# A nanobody on the strands and loops of a cupin

The surface this nanobody covers is a run of beta strands and the loops between them, with arginines on one side, acidic residues on the other, and small or hydrophobic residues in between. It belongs to a predicted enzyme of the cupin superfamily from Serpentinimonas maccroryi, and the sequence may be just one domain of that protein. Every structure and every verdict on binding here comes from computation, not experiment.

Target sequence: MSEHDLFRFGPLPSGEPELSRPRRDRRIAGLPLRQTWDLLDAPLQGARTFSTGLWRCEVGEWAIAFGPTEREVFTVLEGRCRIRRDDGSHVEAGPGQTIHIPPGFTGSFQVLEAVLKVYVIVE

Starting nanobody: EVQLVESGGGLVQTGDSLRLSCAASGSLESDAKMAWFRQAPGKQRELVARVRGSGRTIYADFAKVRFTISRDTAKQTVYLQMSSLRPEDTAVYYCAVKDSSGYYWGQGTQVTVSS

In silico complex, binder last:
């Protein structure tokens, strides 16, 4: 996908995803398979980047560490998840709900019911 | 566990060149990014340059002309060639790896550029 194209995607992903599982040192629960359809990854000014796509993940939980300028907004299309802070509190989202993860965030991503999400990441 | 070992920092004079190296241990995801950040006293940590597994690079504006990032995939090592160094480049330089779960950081290496 070219950064200069007008295009539509979702709600269902198509094509081959990139596959991953949380590394052992970040794994909290389960061994969830993560599927990423990174549809656009474009440069912005000042060494920043913009990316967007679709993502699926099985039930599980792993630690996350966002970069100092990395920000994500995602909307849950299917399933249910929590973004947990280091102090144990969390924000939960189900279908139609949106979560913002700020730069420098540390905590965990918990998938309660297998998730499909659309994401936008600037970093 | 991903561990990062930086080397190549030191005290140099204005106009000098310096090459930083960072080796990553552990198996990296194919799309993992390797990067250099820096942090001067009293300032926020900022991106210097980043390289993807494909070899695609991104540079901060201050680094575009004077710095070159490169990667040896077989050695899982990232380099930062810095030239025409200036006192304002004085900072702790941090190696980073970003995978699908987030960032891993090295301990940092001090670069000090004297007048």
């Amino acid at each position: 996908m070219s950064e200069h194209d007008l295009f539509r995607f979702g709600p269902l992903p198509s094509g081959e995803p990139e596959l991953s599982r949380p590394r052992r040192d970040r794994r909290i629960a389960g061994l969830p398979l993560r599927q990423t359809w990174d549809l656009l990854d474009a440069p912005l000014q000042g060494a920043r980047t913009f990316s967007t796509g679709l993502w699926r993940c099985e039930v599980g939980e792993w630690a996350i560490a966002f970069g100092p300028t990395e920000r994500e907004v995602f909307t849950v299309l299917e399933g249910r998840c929590r973004i947990r802070r280091d102090d144990g509190s969390h924000v939960e989202a189900g279908p139609g709900q949106t979560i913002h993860i700020p730069p420098g965030f540390t905590g965990s991503f918990q998938v309660l019911e297998a998730v499909l999400k659309v994401y936008v990441i600037v970093e | 566990e991903v561990q990062l070992v930086e080397s190549g920092g030191g005290l140099v004079q204005t106009g000098d060149s310096l090459r930083l190296s960072c080796a990553a241990s552990g198996s990296l995801e194919s799309d993992a990014k390797m990067a250099w950040f820096r942090q001067a006293p009293g300032k926020q940590r900022e991106l210097v340059a980043r390289v993807r597994g494909s070899g695609r690079t991104i540079y901060a504006d201050f680094a575009k002309v004077r710095f070159t990032i490169s990667r040896d995939t077989a050695k899982q090592t990232v380099y930062l060639q810095m030239s025409s160094l200036r006192p304002e480049d004085t900072a702790v330089y941090y190696c980073a790896v970003k995978d699908s779960s987030g960032y891993y950081w090295g301990q940092g290496t001090q670069v000090t550029v004297s007048s």

Residues are numbered sequentially along each chain, not by an antibody scheme. Substitutions are always in the nanobody, and each candidate is built on and compared with the working design, the best one so far.

## CDR3 and CDR1 against the target's loops

Y103G, in CDR3, scores about level with the starting design. The tyrosine lies against the target's G67 and hydrogen bonds to its E123, while its backbone bonds to target R26 and A65. Glycine holds none of these contacts, but others appear, including a salt bridge from binder D31 to target R34. These may offset the loss. The working design keeps its tyrosine.

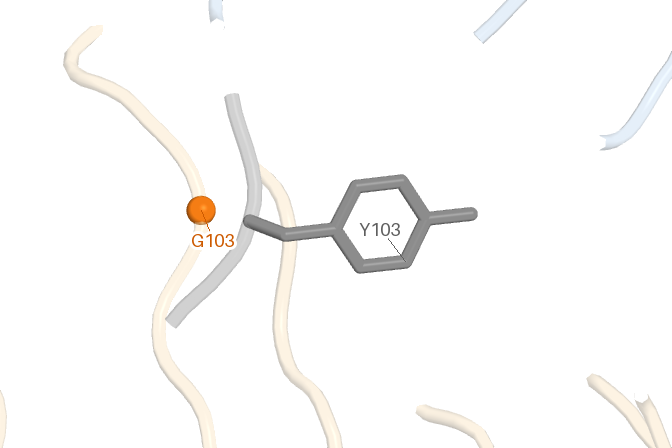
Y103G with the old binder laid onto the new pose and no target residue near enough to draw; close-ups show the old side chain in gray, the new in orange and target residues in blue. Only one of the repeated predictions is pictured each time, with dashes for its possible hydrogen bonds; the discussion ignores those that don't recur across predictions.

S27T, in CDR1, leaves the modelled interaction essentially unchanged. Serine and threonine both hydrogen bond to the target's R23 through their backbone, so an extra methyl group has little to alter. Serine stays.

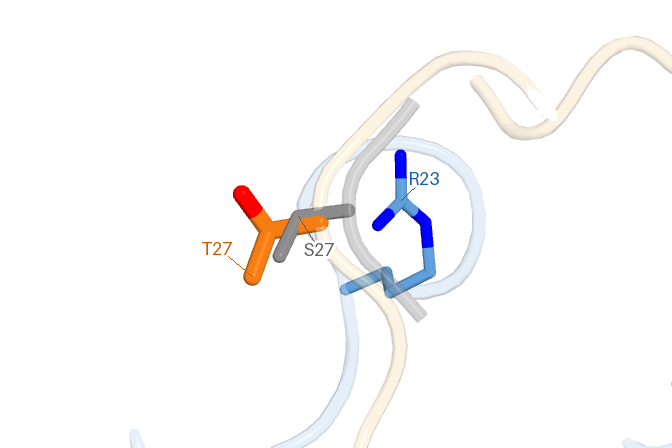
S27T beside target R23.

With G102N, in CDR3, the candidate again scores on a par with the working design. Glycine only grazes the target's R26 and A65, and asparagine does no more. A small polar side chain apparently finds nothing useful to hold here, and it is not kept.

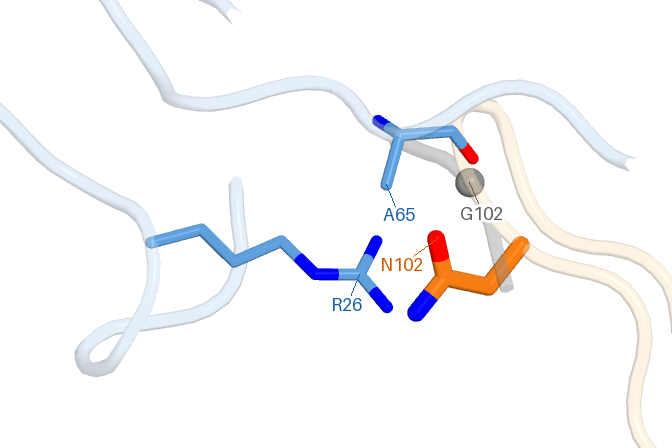
G102N with target R26 and A65.

Y103R makes the modelled interaction stronger. Arginine trades the tyrosine's assorted contacts for a salt bridge with the target's E123, a natural partner for a positive charge. The framework also engages, with binder F37 against target A47 and binder E46 and L47 against target G46, while binder S27 and Y104 lose contacts. The gain may therefore reflect a shift in pose as well as the new charge pair. R103 enters the working design.

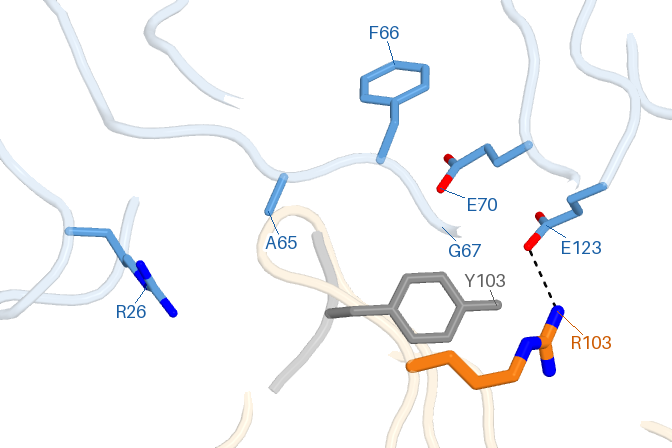
Y103R among target R26, A65, F66, G67, E70 and E123.

## CDR2 and the acidic strands

I58L, in CDR2, makes no real difference to the score. In the working design, isoleucine now rests against the target's D41, A42 and P43. Leucine covers the same patch and also reaches target T49. The two similarly sized hydrophobic side chains seem interchangeable, and isoleucine remains.

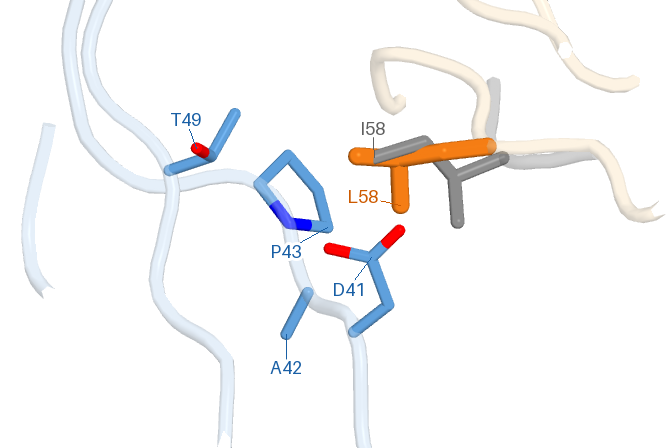
I58L with target D41, A42, P43 and T49.

G53E, in the same loop, scores below the working design. Glycine sits just within reach of the target's E18, whereas glutamate finds no lasting partner, and the neighbouring binder S54 loses its backbone hydrogen bond to that target residue. Placing one negative charge near another is a plausible cause. The substitution is dropped.

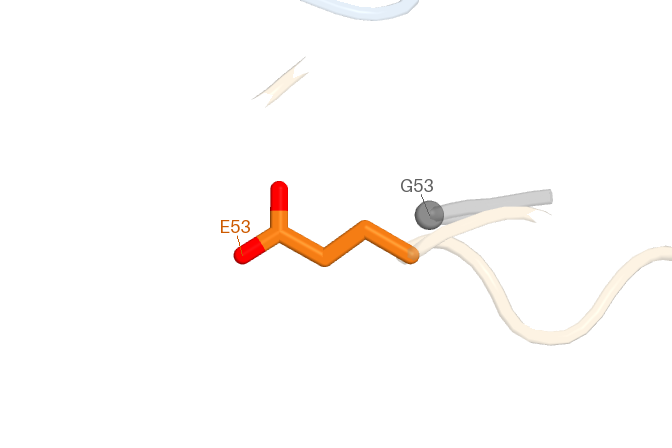
G53E, with no target residue close enough to appear.

With I58K, the modelled interaction gets much weaker. The candidate cannot be placed on the target with any confidence, so there are no new contacts to read. Lysine might look like a match for the target's D41, but isoleucine and leucine both lie against A42 and P43 there as well. This suggests that the patch needs a nonpolar cover more than a countercharge. Isoleucine is retained.

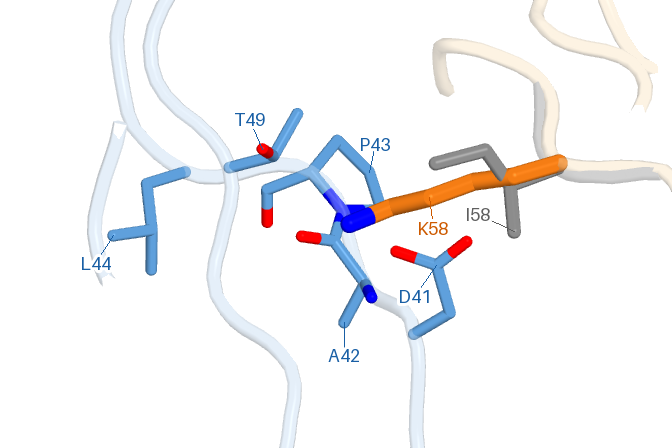
I58K laid onto the earlier design's pose, near target D41, A42, P43, L44 and T49.

## CDR3 and the middle of the site

R103H scores above the working design. The arginine's salt bridge with target E123 goes, and histidine instead lies against target G67 and hydrogen bonds to its backbone. In CDR1, binder E29 and D31 pick up contacts too. A compact polar ring may suit this loop, but the local contacts do not fully explain the order at position 103: tyrosine reaches both G67 and E123 on the target, yet does about as well as glycine. Histidine is carried forward.

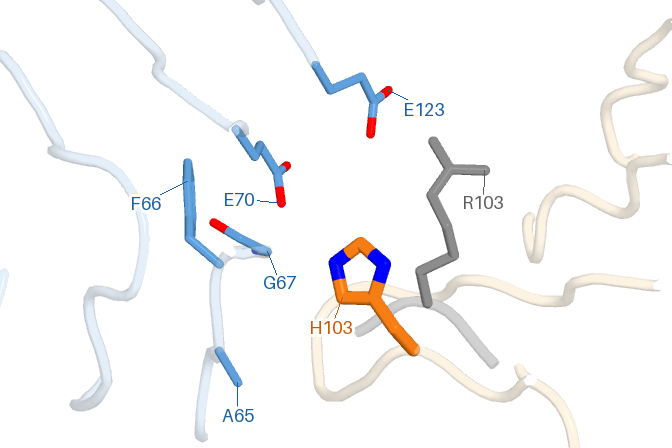
R103H with target A65, F66, G67, E70 and E123.

G102F makes the modelled interaction much stronger. Where glycine only brushes the target's A65, phenylalanine nestles against R26, A63, I64 and A65. Binder E29 also gains a salt bridge to target R26, although binder D31 and K33 each lose one. The likely explanation is that the ring covers a largely nonpolar surface that glycine and asparagine leave open, and aromatic rings also sit well against arginine. F102 joins the working design.

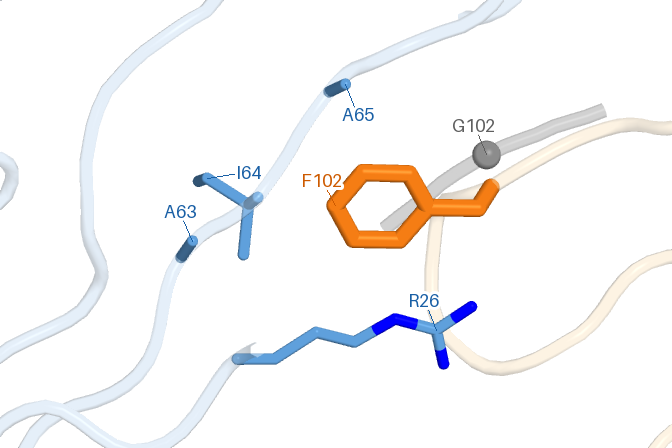
G102F against target R26, A63, I64 and A65.

G53A in CDR2 and S101T in CDR3, made together, score above the working design. Alanine lightly touches the target's E18, where glycine at this stage has no stable contact, and it brings none of the charge that glutamate does. Threonine repeats what serine does, lying against target I64 and F66 and hydrogen bonding to the backbone of A65. Each adds a methyl group, which might tighten the fit or steady a loop, but the contacts offer no clear explanation and neither substitution can be credited alone. Both are kept.

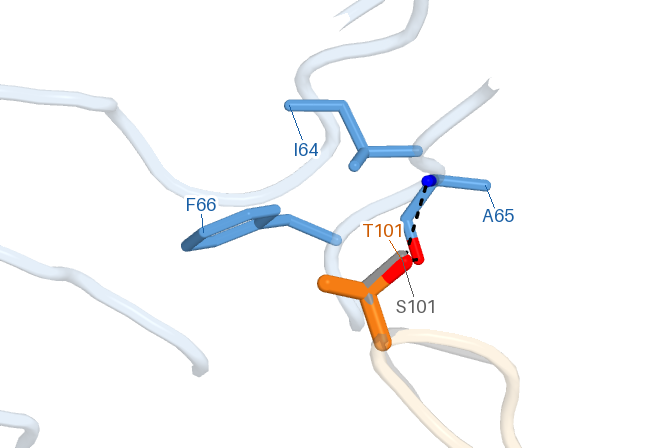
S101T with target I64, A65 and F66.

## The outer loops and the charged contacts

S27Y, in CDR1, leaves the score about where it is. Tyrosine touches the target's R23 and bonds to it through the backbone, just as serine does. With threonine also neutral earlier, side-chain size seems to matter little here. The working design keeps serine.

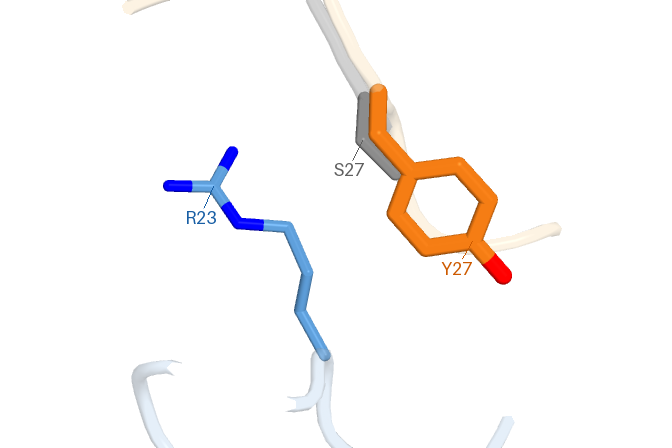
S27Y next to target R23.

For R56K, in CDR2, the modelled interaction is neither stronger nor weaker to any real degree. Arginine forms a salt bridge with the target's D38 and a hydrogen bond to its backbone, while lysine hardly reaches it. Those bonds appear dispensable, perhaps because binder R52 serves the same acidic patch. Lysine is not adopted.

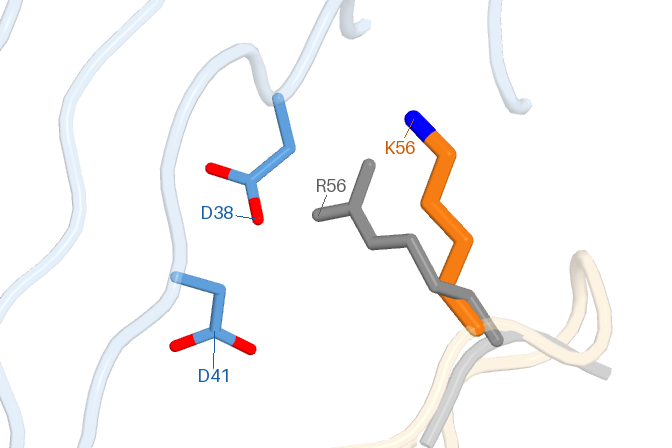
R56K near target D38 and D41.

K98H, at the base of CDR3, scores far below the working design. Lysine lies along the target's E123 and forms salt bridges with both it and E70. Histidine, shorter and mostly uncharged, manages only a hydrogen bond to E123. The pair of carboxylates probably needs a full positive charge with enough reach, so lysine stays.

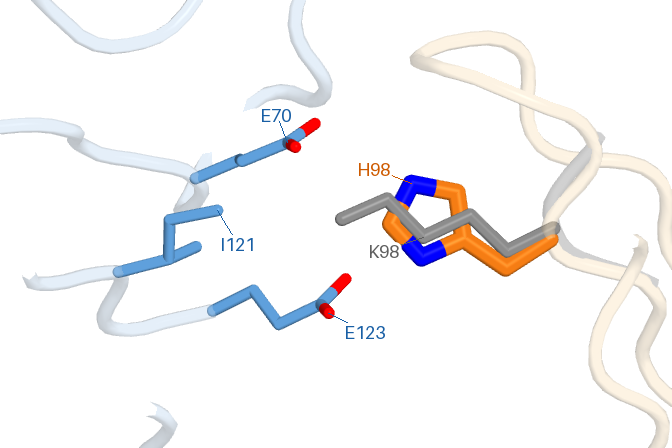
K98H with target E70, I121 and E123.

D31W, in CDR1, makes the modelled interaction much weaker. Aspartate sits against the target's S20 and hydrogen bonds to it. Tryptophan spreads across target S20, R34, T36 and W55 and hydrogen bonds to T36, so it touches more of the surface and still fares worse. The contacts alone do not account for this, though the ring may crowd the site or remove a helpful negative charge near target R34. Aspartate is retained.

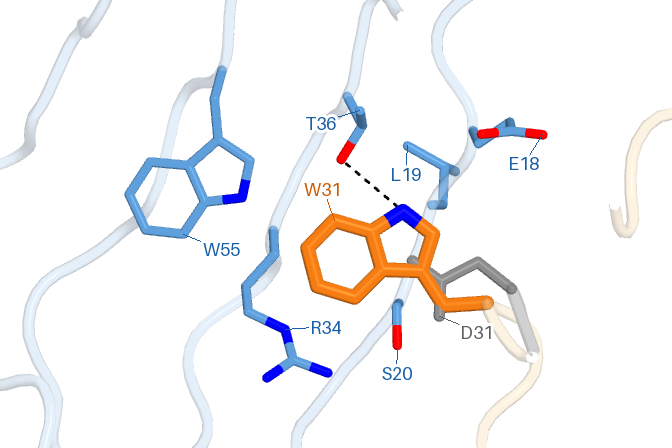
D31W among target E18, L19, S20, R34, T36 and W55.

## CDR3 and CDR2 beside charged target residues

S100G, in CDR3, scores much the same as the working design. Serine by now only skims the target's R26, R34 and W62, and glycine skims R26 alone. There seems to be little to lose at this position, and the working design is unchanged.

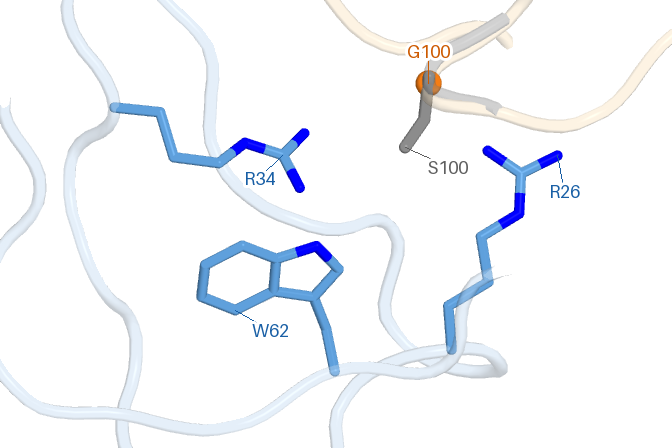
S100G with target R26, R34 and W62.

With F102E, the candidate scores far below the working design. Glutamate stays against the target's R26 and forms a salt bridge with it, but gives up the ring's contacts with A63, I64 and A65. In CDR1, binder S27 lets go of target R23 and binder E29 of target P22. Taken with the glycine and asparagine results, this points to nonpolar coverage as the main value of position 102, which a charge pair does not replace. Phenylalanine stays.

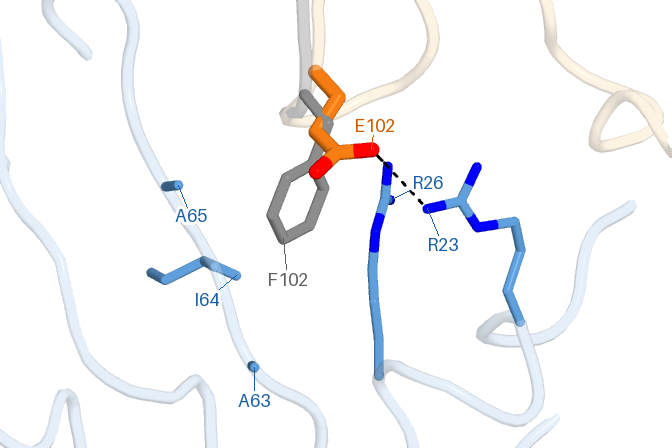
F102E with target R23, R26, A63, I64 and A65.

R56G, in CDR2, leaves the modelled interaction about as strong as before. Both of the arginine's bonds to target D38 vanish and glycine makes no lasting contact, while binder R52 and S54 settle against target E18. As with lysine, the interface appears able to do without this salt bridge. The substitution is not carried forward.

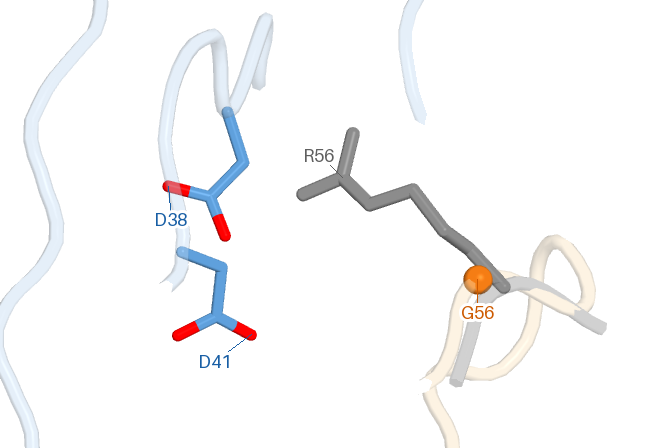
R56G near target D38 and D41.

## The interface as a whole

The best design overall carries G53A, S101T, G102F and Y103H. It scores far above the starting nanobody, and its interface is predicted with confidence.

Final nanobody: EVQLVESGGGLVQTGDSLRLSCAASGSLESDAKMAWFRQAPGKQRELVARVRASGRTIYADFAKVRFTISRDTAKQTVYLQMSSLRPEDTAVYYCAVKDSTFHYWGQGTQVTVSS

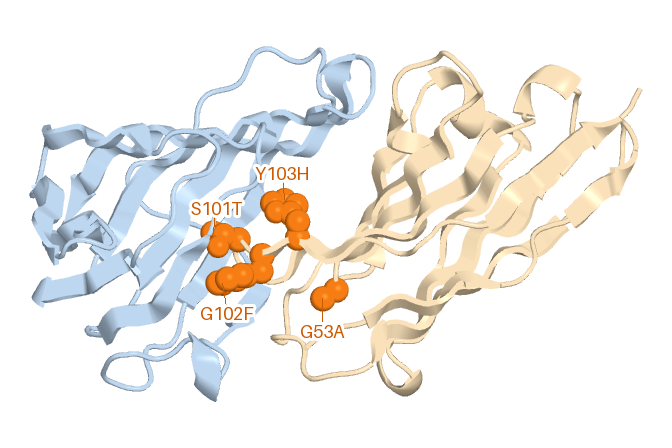
The whole final complex, with the target in pale blue, the binder in pale orange and the side chains that differ from the start as orange spheres.

## What this target wants

The predictions favor a nonpolar centre flanked by matched charges. In the binder's CDR3, position 102 does best with an aromatic ring over the target's R26 and A63 to A65, and position 98 with a lysine that reaches target E70 and E123. Histidine is the preferred residue of those tried at 103, and in the final model it hydrogen bonds to target E123. Threonine at 101 and alanine at 53 are favored as a pair. Binder position 58 suits an aliphatic side chain against target D41 to P43, and position 31 prefers its small, acidic aspartate beside target S20.

Around these, binder E29 and D99 pair with the target's arginines, and binder R50 and R52 with its acidic residues, although none of these is tested by substitution. Binder positions 27, 56 and 100 tolerate the changes tried.

The models argue against glutamate at 53 or 102, lysine at 58, histidine at 98 and tryptophan at 31. On this surface, a new salt bridge or a wider footprint does not by itself predict stronger binding. What seems to count is keeping the nonpolar patches covered and the target's E70 and E123 paired with a positive charge.